Researcher: The surface the binder covers is a greasy patch on the target's helices, ringed by arginines and lysines, with a proline-containing loop at one edge. The target is an IS110 family transposase from Burkholderia, possibly only one domain of it. The binder is a small protein of three helices, rich in acidic residues.
Target sequence: MVSRGRNHKSIASHEVRLLLGARSQLISMRTSLYNQIRGVLKTFGVVLPPGTRSTFERLVEECTPSTSLIRGVIGILLDSWRHIDGQVRETDRALQRIARASDVCRRLMTVPGVGVTTAVAFAAAVDNPERLRRVGDIGPYLGLTPKKYQSGEVDHNGGISKTGCRLTRHMLFEAASALILRHKRDCALRHWAQSLIPRIGLRKALVATARKLATLLLSMWRRGKEFNPG
Starting binder, our first reference: MDEDEDEDEEDRILLEYFKAMAKLMKESGILSDEEYSELIEFGESFFGGSSEDEDDFFDFFGKFFSKFIKVLDDYL

The predicted pose of the binder on its target:
Amino acid sequence: MVSRGRNHKSIASHEVRLLLGARSQLISMRTSLYNQIRGVLKTFGVVLPPGTRSTFERLVEECTPSTSLIRGVIGILLDSWRHIDGQVRETDRALQRIARASDVCRRLMTVPGVGVTTAVAFAAAVDNPERLRRVGDIGPYLGLTPKKYQSGEVDHNGGISKTGCRLTRHMLFEAASALILRHKRDCALRHWAQSLIPRIGLRKALVATARKLATLLLSMWRRGKEFNPG
Amino acid sequence: MDEDEDEDEEDRILLEYFKAMAKLMKESGILSDEEYSELIEFGESFFGGSSEDEDDFFDFFGKFFSKFIKVLDDYL
Repeated sequence: MVSRGRNHKSIASHEVRLLLGARSQLISMRTSLYNQIRGVLKTFGVVLPPGTRSTFERLVEECTPSTSLIRGVIGILLDSWRHIDGQVRETDRALQRIARASDVCRRLMTVPGVGVTTAVAFAAAVDNPERLRRVGDIGPYLGLTPKKYQSGEVDHNGGISKTGCRLTRHMLFEAASALILRHKRDCALRHWAQSLIPRIGLRKALVATARKLATLLLSMWRRGKEFNPG
Repeated sequence: MDEDEDEDEEDRILLEYFKAMAKLMKESGILSDEEYSELIEFGESFFGGSSEDEDDFFDFFGKFFSKFIKVLDDYL
């Protein structure tokens, strides 16, 4: 039972949000290097197939022309990419340790599409599951309610970091996408999410799914329940 | 074998959803022709049965995800 007032977030949650922000920046830098390497190779007529974390380095090494200048430039960029990828892995290990130490995060991760990063980000953004009076308030709190459906002033929580809310929204959109695309286990939630697409379009379906996930996660947290695939 | 047939049909449906996401980004003007082609090539390779590493899939998809978020945020 830890309470610092309804609007205060713990130092531990703040530190987690800093870790998530650092991870987000490192991923952005890694993506920029990925794109720069592809761009350099393209100016010499080399078009790489799409590279994943497990294949990119090999593809670059196999496809880079043998001229010393091009190899030198690509080598510098690839060394940087490799180093930053290693730092991303370090932040992933830190997040995994946080999730393993948290019964809440383990419970949240029972939802298809919700992994370590999403669970930790959600828990840190909310901090206290009783912070919101109603579970339905989570949508406005995280900025998942479309503008045309928002009533009144939504910036009523002064001091809430827009970066923290943005990162959590990002993770929930990833979870919604993963629910639809990645997880092949049947569940009512996945069927529901997929059924929205032909009716309201993909964009609205993903936003609605992310909002539903946020509501579900908060409800599970408050009630101490695991996901019911139903 | 129903499971094999169901997996082939599911992969086809999932590829449709993936292509819809890529098309949405392209139609919104945030995805270059090259990025769109790369994303489609990846999706066809992954859902065409040549890859089963879902971690690789979402790691690759994540490269475009910051742009995808902008499409979703425009609705919000």
What touches what?

Modeller: Everything here, from the structures to the verdicts on binding, is computed, not measured. In the model, binder helix 1 lays F18, M21 and L24 over the target's L181, L202 and L206. Helix 2 sets E34 and E38 against the target's K42 and R38, and F42 against P50 and T52 in the loop. Helix 3 runs between the two regions, and the binder ends at L76, near the target's L144 and V207.

Researcher: Start with F58S+L76Y, one change on helix 3 and one at the C-terminal end. How does that variant fare?

Modeller: It is expected to reduce affinity, so the reference stays. F58 packs against the target's A178 and R182; S58 keeps only a hydrogen bond to R182. L76 sits among L144, T145, P146 and V207 of the target, while Y76 merely grazes K147 and H156. Serine is probably too small and polar to replace the phenylalanine, though the two changes can't be separated.

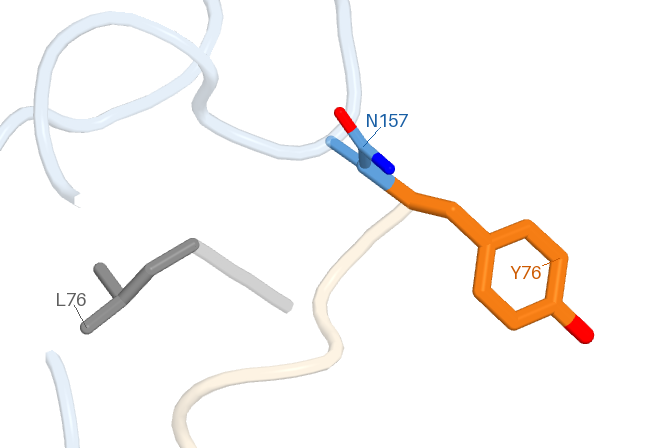
L76Y with the old side chain in gray, the new one in orange and the target's N157 in blue, the old binder being laid onto the new pose. In every panel, a dashed line is a polar contact in that particular model; the text goes by what most predictions agree on, which may be fewer bonds.

Researcher: Next, F18I on helix 1 with F61V and F65W on helix 3?

Modeller: This variant is predicted to be damaging, and the reference is unchanged. W65 still packs on the target's F173 and E174, as F65 does. I18 loses F18's contact with L181, and V61 loses a light touch on S177. Y17 shifts as well, giving up Q194 and I197 for S177, L181 and L202. The smaller side chains at 18 and 61 probably cover less of the greasy patch.

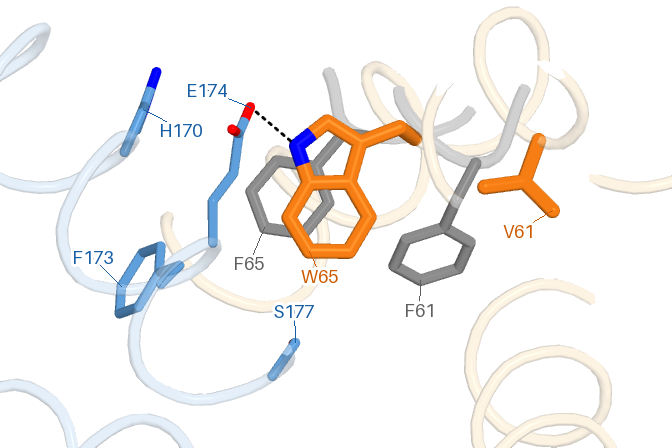
F65W and F61V beside the target's H170, F173, E174 and S177.

Researcher: What about D6K near the N-terminus with K63D on helix 3? Both reverse a charge.

Modeller: Together they are expected to hurt badly, and the reference holds. Residue 6 has no steady target contact before or after. K63 packs on the target's T31 and Y34; D63 keeps only T31. On helix 1, F18 loses L181, and M21 loses S177 and L206. The shorter aspartate may explain the lost Y34 contact, but not the changes on helix 1.

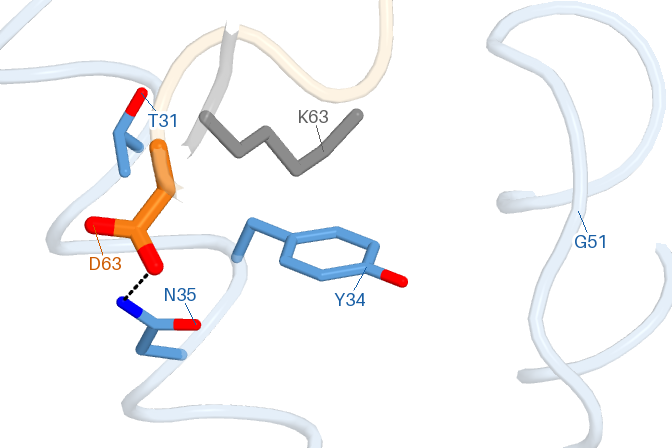
K63D near the target's T31, Y34, N35 and G51.

Researcher: Then E54I+K63Y+L72M, all on helix 3?

Modeller: A large loss of affinity is predicted, so nothing carries forward. E54 forms a salt bridge with the target's R182, and I54 makes no steady contact. Y63 only brushes T31, and M72 keeps F173 and R203 but drops L206. D73 gains a salt bridge with R166, which doesn't rescue the variant. Isoleucine has no charge to offer R182, a likely part of the cost.

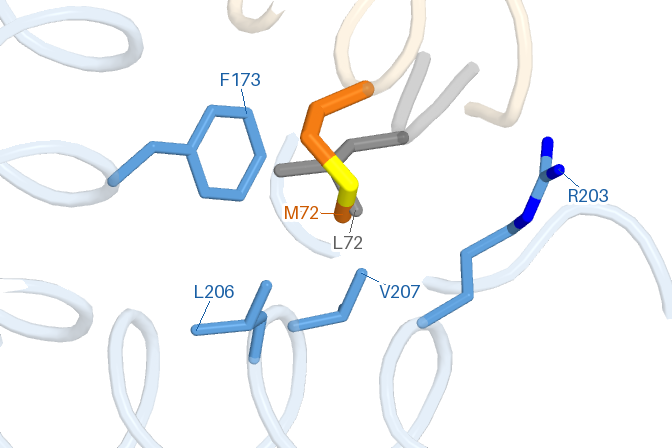
L72M among the target's F173, R203, L206 and V207.

Researcher: Try E10Q on helix 1 with D56L and D73G on helix 3.

Modeller: That is predicted to be severely damaging; we keep the reference. The model doesn't settle on a trustworthy placement for this variant, so its new contacts can't be read. In the reference, E10 pairs with the target's R190 and D73 with R169, while D56 hydrogen-bonds to T52 and S54. Leucine and glycine can't replace the aspartates' polar contacts, which may be part of the problem.

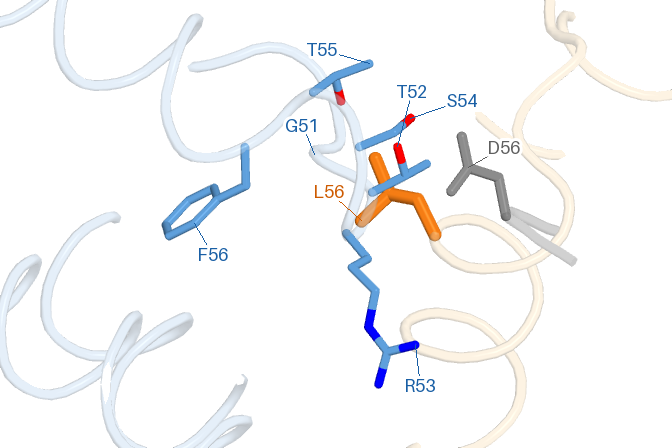
D56L laid onto the earlier design's pose, near the target's G51, T52, R53, S54, T55 and F56.

Researcher: And E54D+F68M, again on helix 3?

Modeller: This one is predicted to be tolerated, with affinity about level. It brings no gain, so the reference stays. D54 keeps the salt bridge to the target's R182 but no longer packs along it, and M68 touches L206 more lightly than F68 does. Keeping the negative charge at 54 probably helps the variant hold its ground.

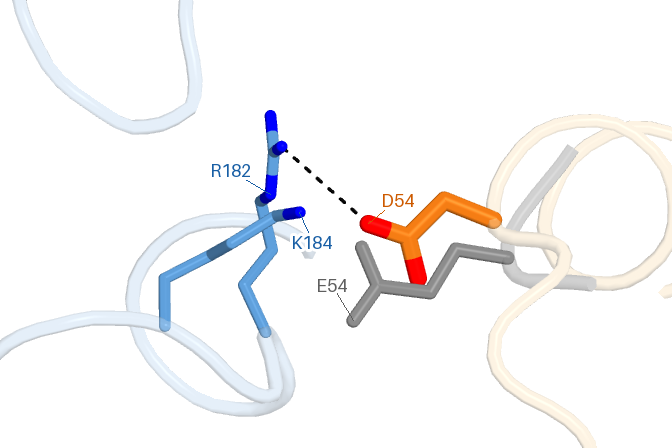
E54D facing the target's R182 and K184.

Researcher: K63S on helix 3, plus L76V at the end of the chain?

Modeller: Affinity is expected to fall sharply, and the reference remains. V76 still packs on the target's L144, P146 and V207 and adds F173, but loses T145 and a backbone hydrogen bond with K147. S63 just grazes T31, Y34 and N35. Helix 1 suffers too: F18 loses L181, and M21 loses S177 and L202. Serine is probably too short to stand in for lysine.

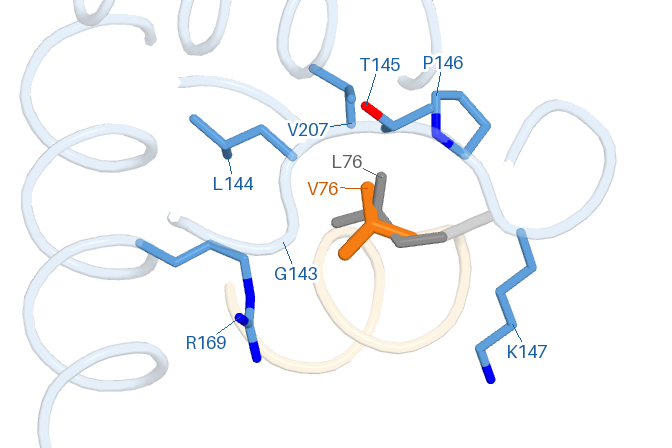
L76V near the target's G143, L144, T145, P146, K147, R169 and V207.

Researcher: How about D59N+F60E on helix 3, with L76K at the end?

Modeller: The variant is expected to hurt a great deal, so we don't adopt it. Its placement is again too uncertain to read new contacts. In the reference, D59 forms salt bridges with the target's R30 and R53, F60 packs on P50, and L76 packs among L144, P146 and V207. Asparagine has no charge for those arginines, while the other two changes put charges where greasy side chains were packing; either could contribute.

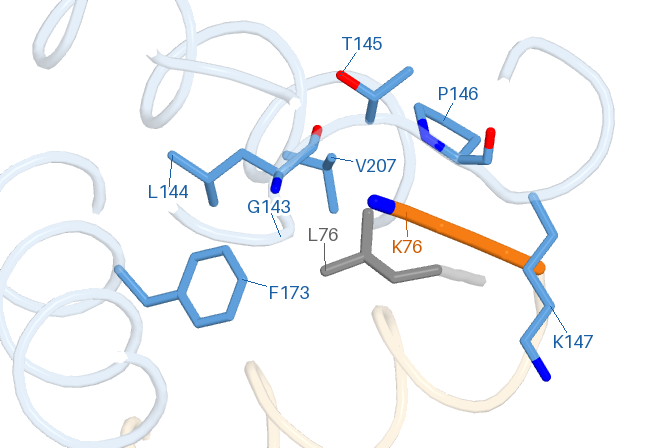
L76K laid onto the earlier design's pose, near the target's G143, L144, T145, P146, K147, F173 and V207.

Researcher: I69A+Y75E, both late in helix 3?

Modeller: This pair is expected to enhance affinity, and both changes enter the reference. A69 keeps I69's contact with the target's H170 but gives up F173. E75 still packs on R203, K204 and V207, losing only P146. A negative side chain suits the basic R203 and K204, which may be the source of the gain, though I69A's share is unknown.

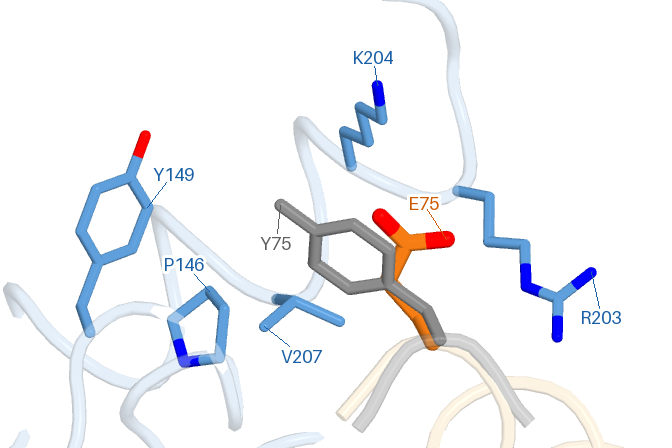
Y75E beside the target's P146, Y149, R203, K204 and V207.

Researcher: From that new reference, take E10Q and L14Q on helix 1 with E35Q on helix 2.

Modeller: Predicted to be advantageous, so all three changes are carried forward. Q10 loses the salt bridge to the target's R190, Q14 still packs on L181, and Q35 brushes N35 just as E35 did. Elsewhere, M21 gains I180, F61 gains L181 and F65 gains S177, while F68 loses L206. The contacts don't show which change is responsible, or quite why the whole improves.

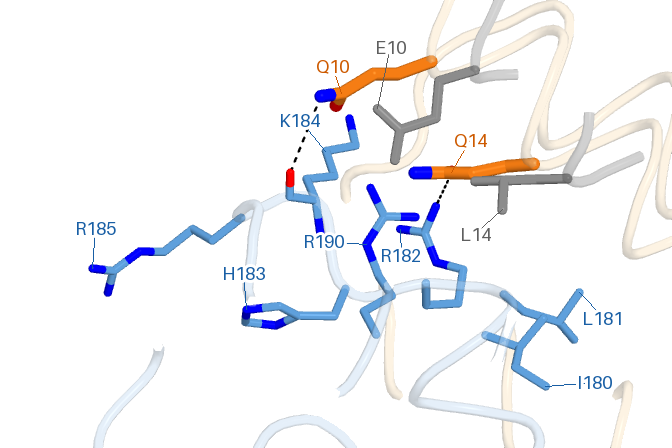
L14Q and E10Q near the target's I180, L181, R182, H183, K184, R185 and R190.

Researcher: With those in place, F18M on helix 1 and F47E on helix 2?

Modeller: Affinity is expected to drop steeply; the reference stands. M18 scarcely reaches the target's L181, where F18 packs. M21 also loses S177 and I180, and E38 loses its hydrogen bond to Y34. New polar contacts, including a D11 salt bridge with K184, don't compensate. Methionine lacks the aromatic ring that packs on L181, a plausible cost, but residue 47 touches no target residue either way, so its share is unclear.

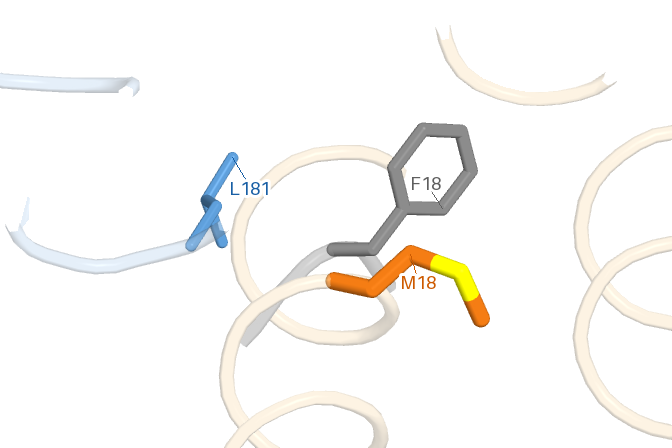
F18M at the target's L181.

Researcher: A20F on helix 1, F46E on helix 2 and F57M on helix 3?

Modeller: Predicted to be strongly damaging, so the reference is kept. No reliable placement emerges. In the reference, A20 lies lightly against the target's L202, F57 packs on L181, and F46 has no steady target contact. Phenylalanine is far bulkier than alanine and may crowd position 20, but the three changes can't be told apart.

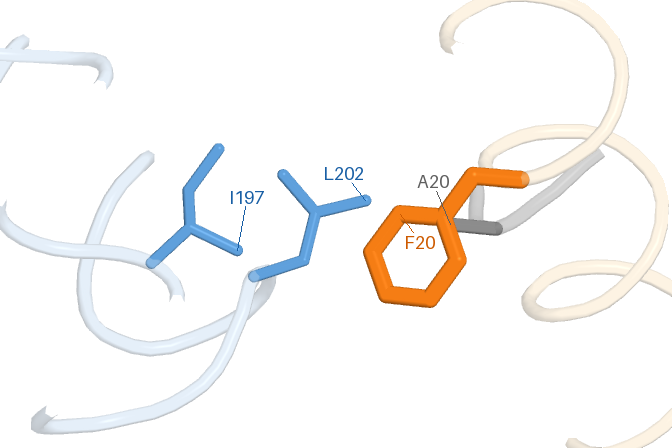
A20F near the target's I197 and L202.

Researcher: F57L+D59V+F68L, all on helix 3?

Modeller: It is expected to reduce affinity, leaving the reference as it was. L57 loses the target's L181, V59 only grazes R53, and L68 trades R203 for faint touches on S177 and L206. E38, on helix 2, loses its contacts with Y34 and R38. F65 gains A178 and L181, but not enough to offset the rest. Valine can't pair with R30 and R53 as the aspartate does, which probably matters.

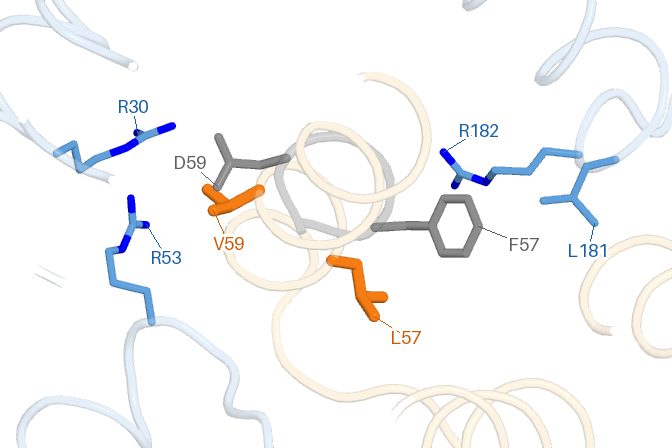
D59V and F57L near the target's R30, R53, L181 and R182.

Researcher: L24D on helix 1, F60L on helix 3 and L76V at the end?

Modeller: This variant is predicted to be damaging, and we stay with the reference. D24 makes a salt bridge with the target's R203 but gives up packing on L202. L60 loses P50 and G51, whereas V76 keeps L144 and adds V207. M21 drops S177 and I180. The smaller leucine at 60 may simply not reach the loop.

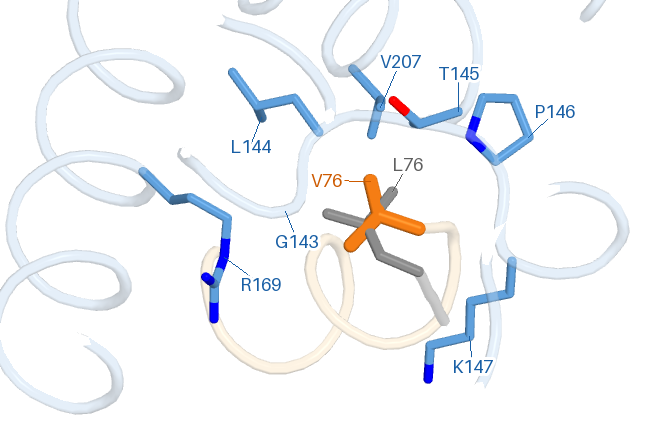
L76V, in the later reference, near the target's G143, L144, T145, P146, K147, R169 and V207.

Researcher: L24F on helix 1, with D59S and F61V on helix 3?

Modeller: It is expected to hurt badly, so none of it is kept. F24 holds the target's R203 but loses L202. S59 hardly touches R53, with both salt bridges gone, and V61 loses S177 and L181. F68 regains L206, to little effect. Serine's lack of charge opposite two arginines is one likely cost.

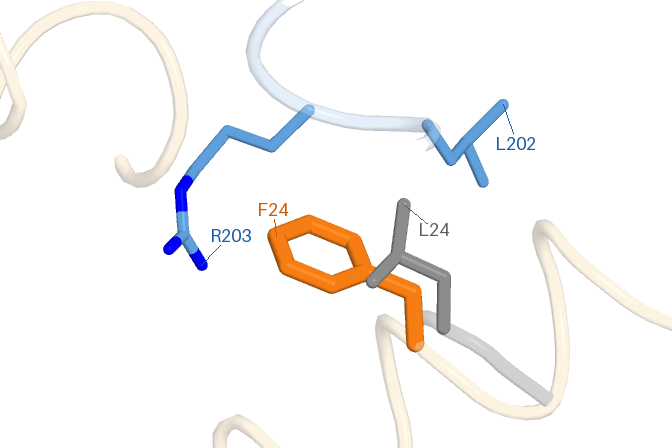
L24F beside the target's L202 and R203.

Researcher: D11N on helix 1 and D59E on helix 3?

Modeller: Predicted to be tolerated: affinity barely moves, and the reference stays. N11, like D11, has no steady target contact. E59 packs on the target's R30 and R53, keeps the salt bridge to R30, and replaces the one to R53 with a hydrogen bond to that residue's backbone. Retaining the negative charge probably explains why so little changes.

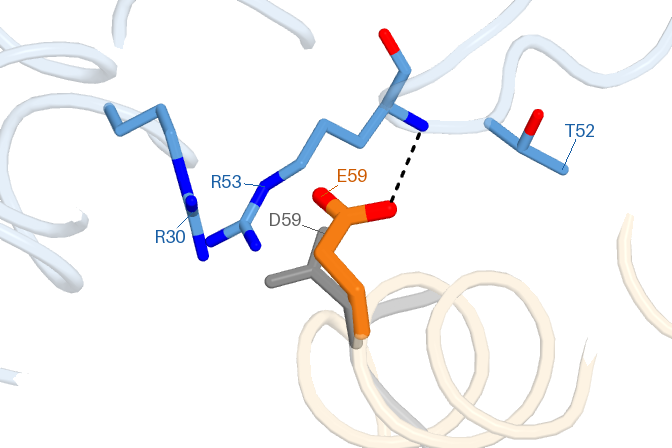
D59E facing the target's R30, T52 and R53.

Researcher: M21L on helix 1, with A69L and E75Y on helix 3? The last restores the starting tyrosine.

Modeller: Affinity is expected to decline, so the reference keeps M21, A69 and E75. L21 holds only the target's L202, losing S177, I180, L181 and L206. L69 packs on H170 and F173 and adds E174. Y75 packs on R203 and K204 but can't form the salt bridge that E75 makes with R203, a likely part of the loss.

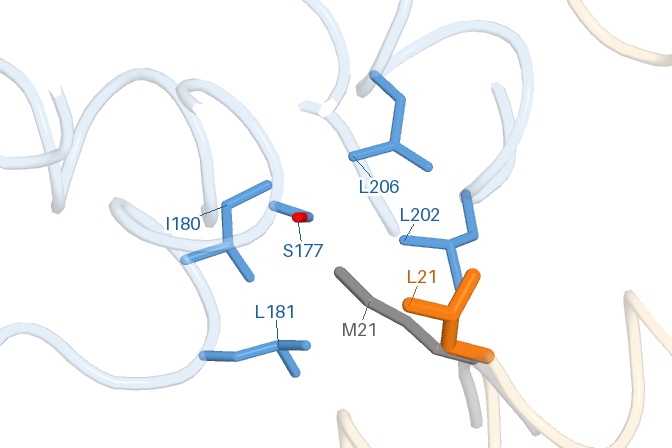
M21L among the target's S177, I180, L181, L202 and L206.

Researcher: L24D on helix 1 with L72Y on helix 3?

Modeller: A large loss is predicted, and the reference is unchanged. D24 forms a salt bridge with the target's R203 but no longer packs on L202. Y72 keeps F173 and L206 and adds R203, so its contacts don't account for the fall. M21 loses S177 and I180, and F61 loses L181. A charged side chain is probably a poor partner for L202, even with R203 close by.

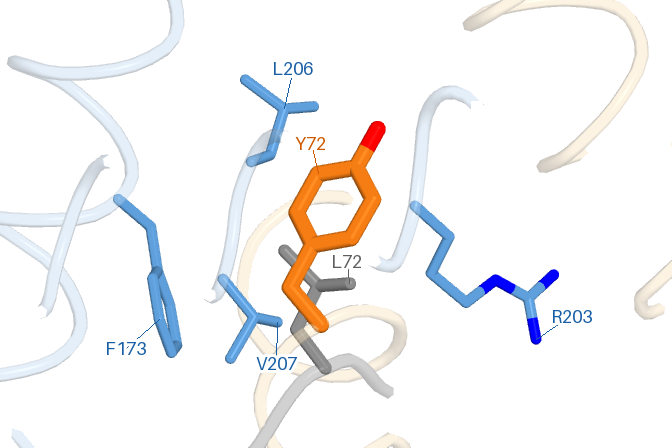
L72Y near the target's F173, R203, L206 and V207.

Researcher: So which design stands as the best?

Modeller: The reference carrying E10Q, L14Q, E35Q, I69A and Y75E, which is predicted to bind better than the starting binder.
Best design: MDEDEDEDEQDRIQLEYFKAMAKLMKESGILSDEQYSELIEFGESFFGGSSEDEDDFFDFFGKFFSKFAKVLDDEL

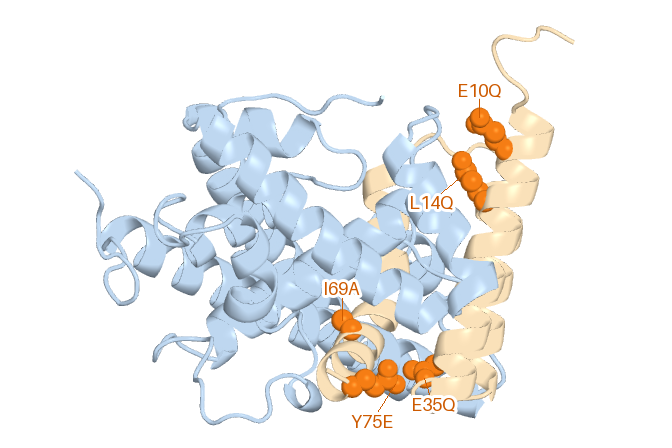
The whole final complex, with the target in pale blue, the binder in pale orange and the side chains that differ from the start as orange spheres.

Researcher: What does this target want from a binder?

Modeller: Every variant combines changes, so these are leanings in the predictions, not proofs. They favor large greasy side chains over the target's central patch: F18, M21, F57 and F61 around L181, and L24 on L202. Smaller or differently shaped replacements there appear only in variants that lose, as does aspartate at 24.

Around the rim, they favor negative charge opposite the arginines. Position 59 faces R30 and R53, and position 54 faces R182; at both, swapping aspartate and glutamate is tolerated, while uncharged replacements occur only in losing variants. Glutamate at 75, near R203, belongs to a winning pair. Not every acid is needed, though: E10Q appears in both a winning and a badly losing variant.

At the loop, keep F60 on P50. Keep K63 by T31 and Y34, since aspartate, tyrosine and serine there all come with large losses. L76 also looks worth keeping, as no variant that replaces it gains. Position 68 seems more forgiving, at least toward methionine. Above all, avoid trading greasy contact for charge in the center, or charge for neutral side chains beside the arginines at the rim.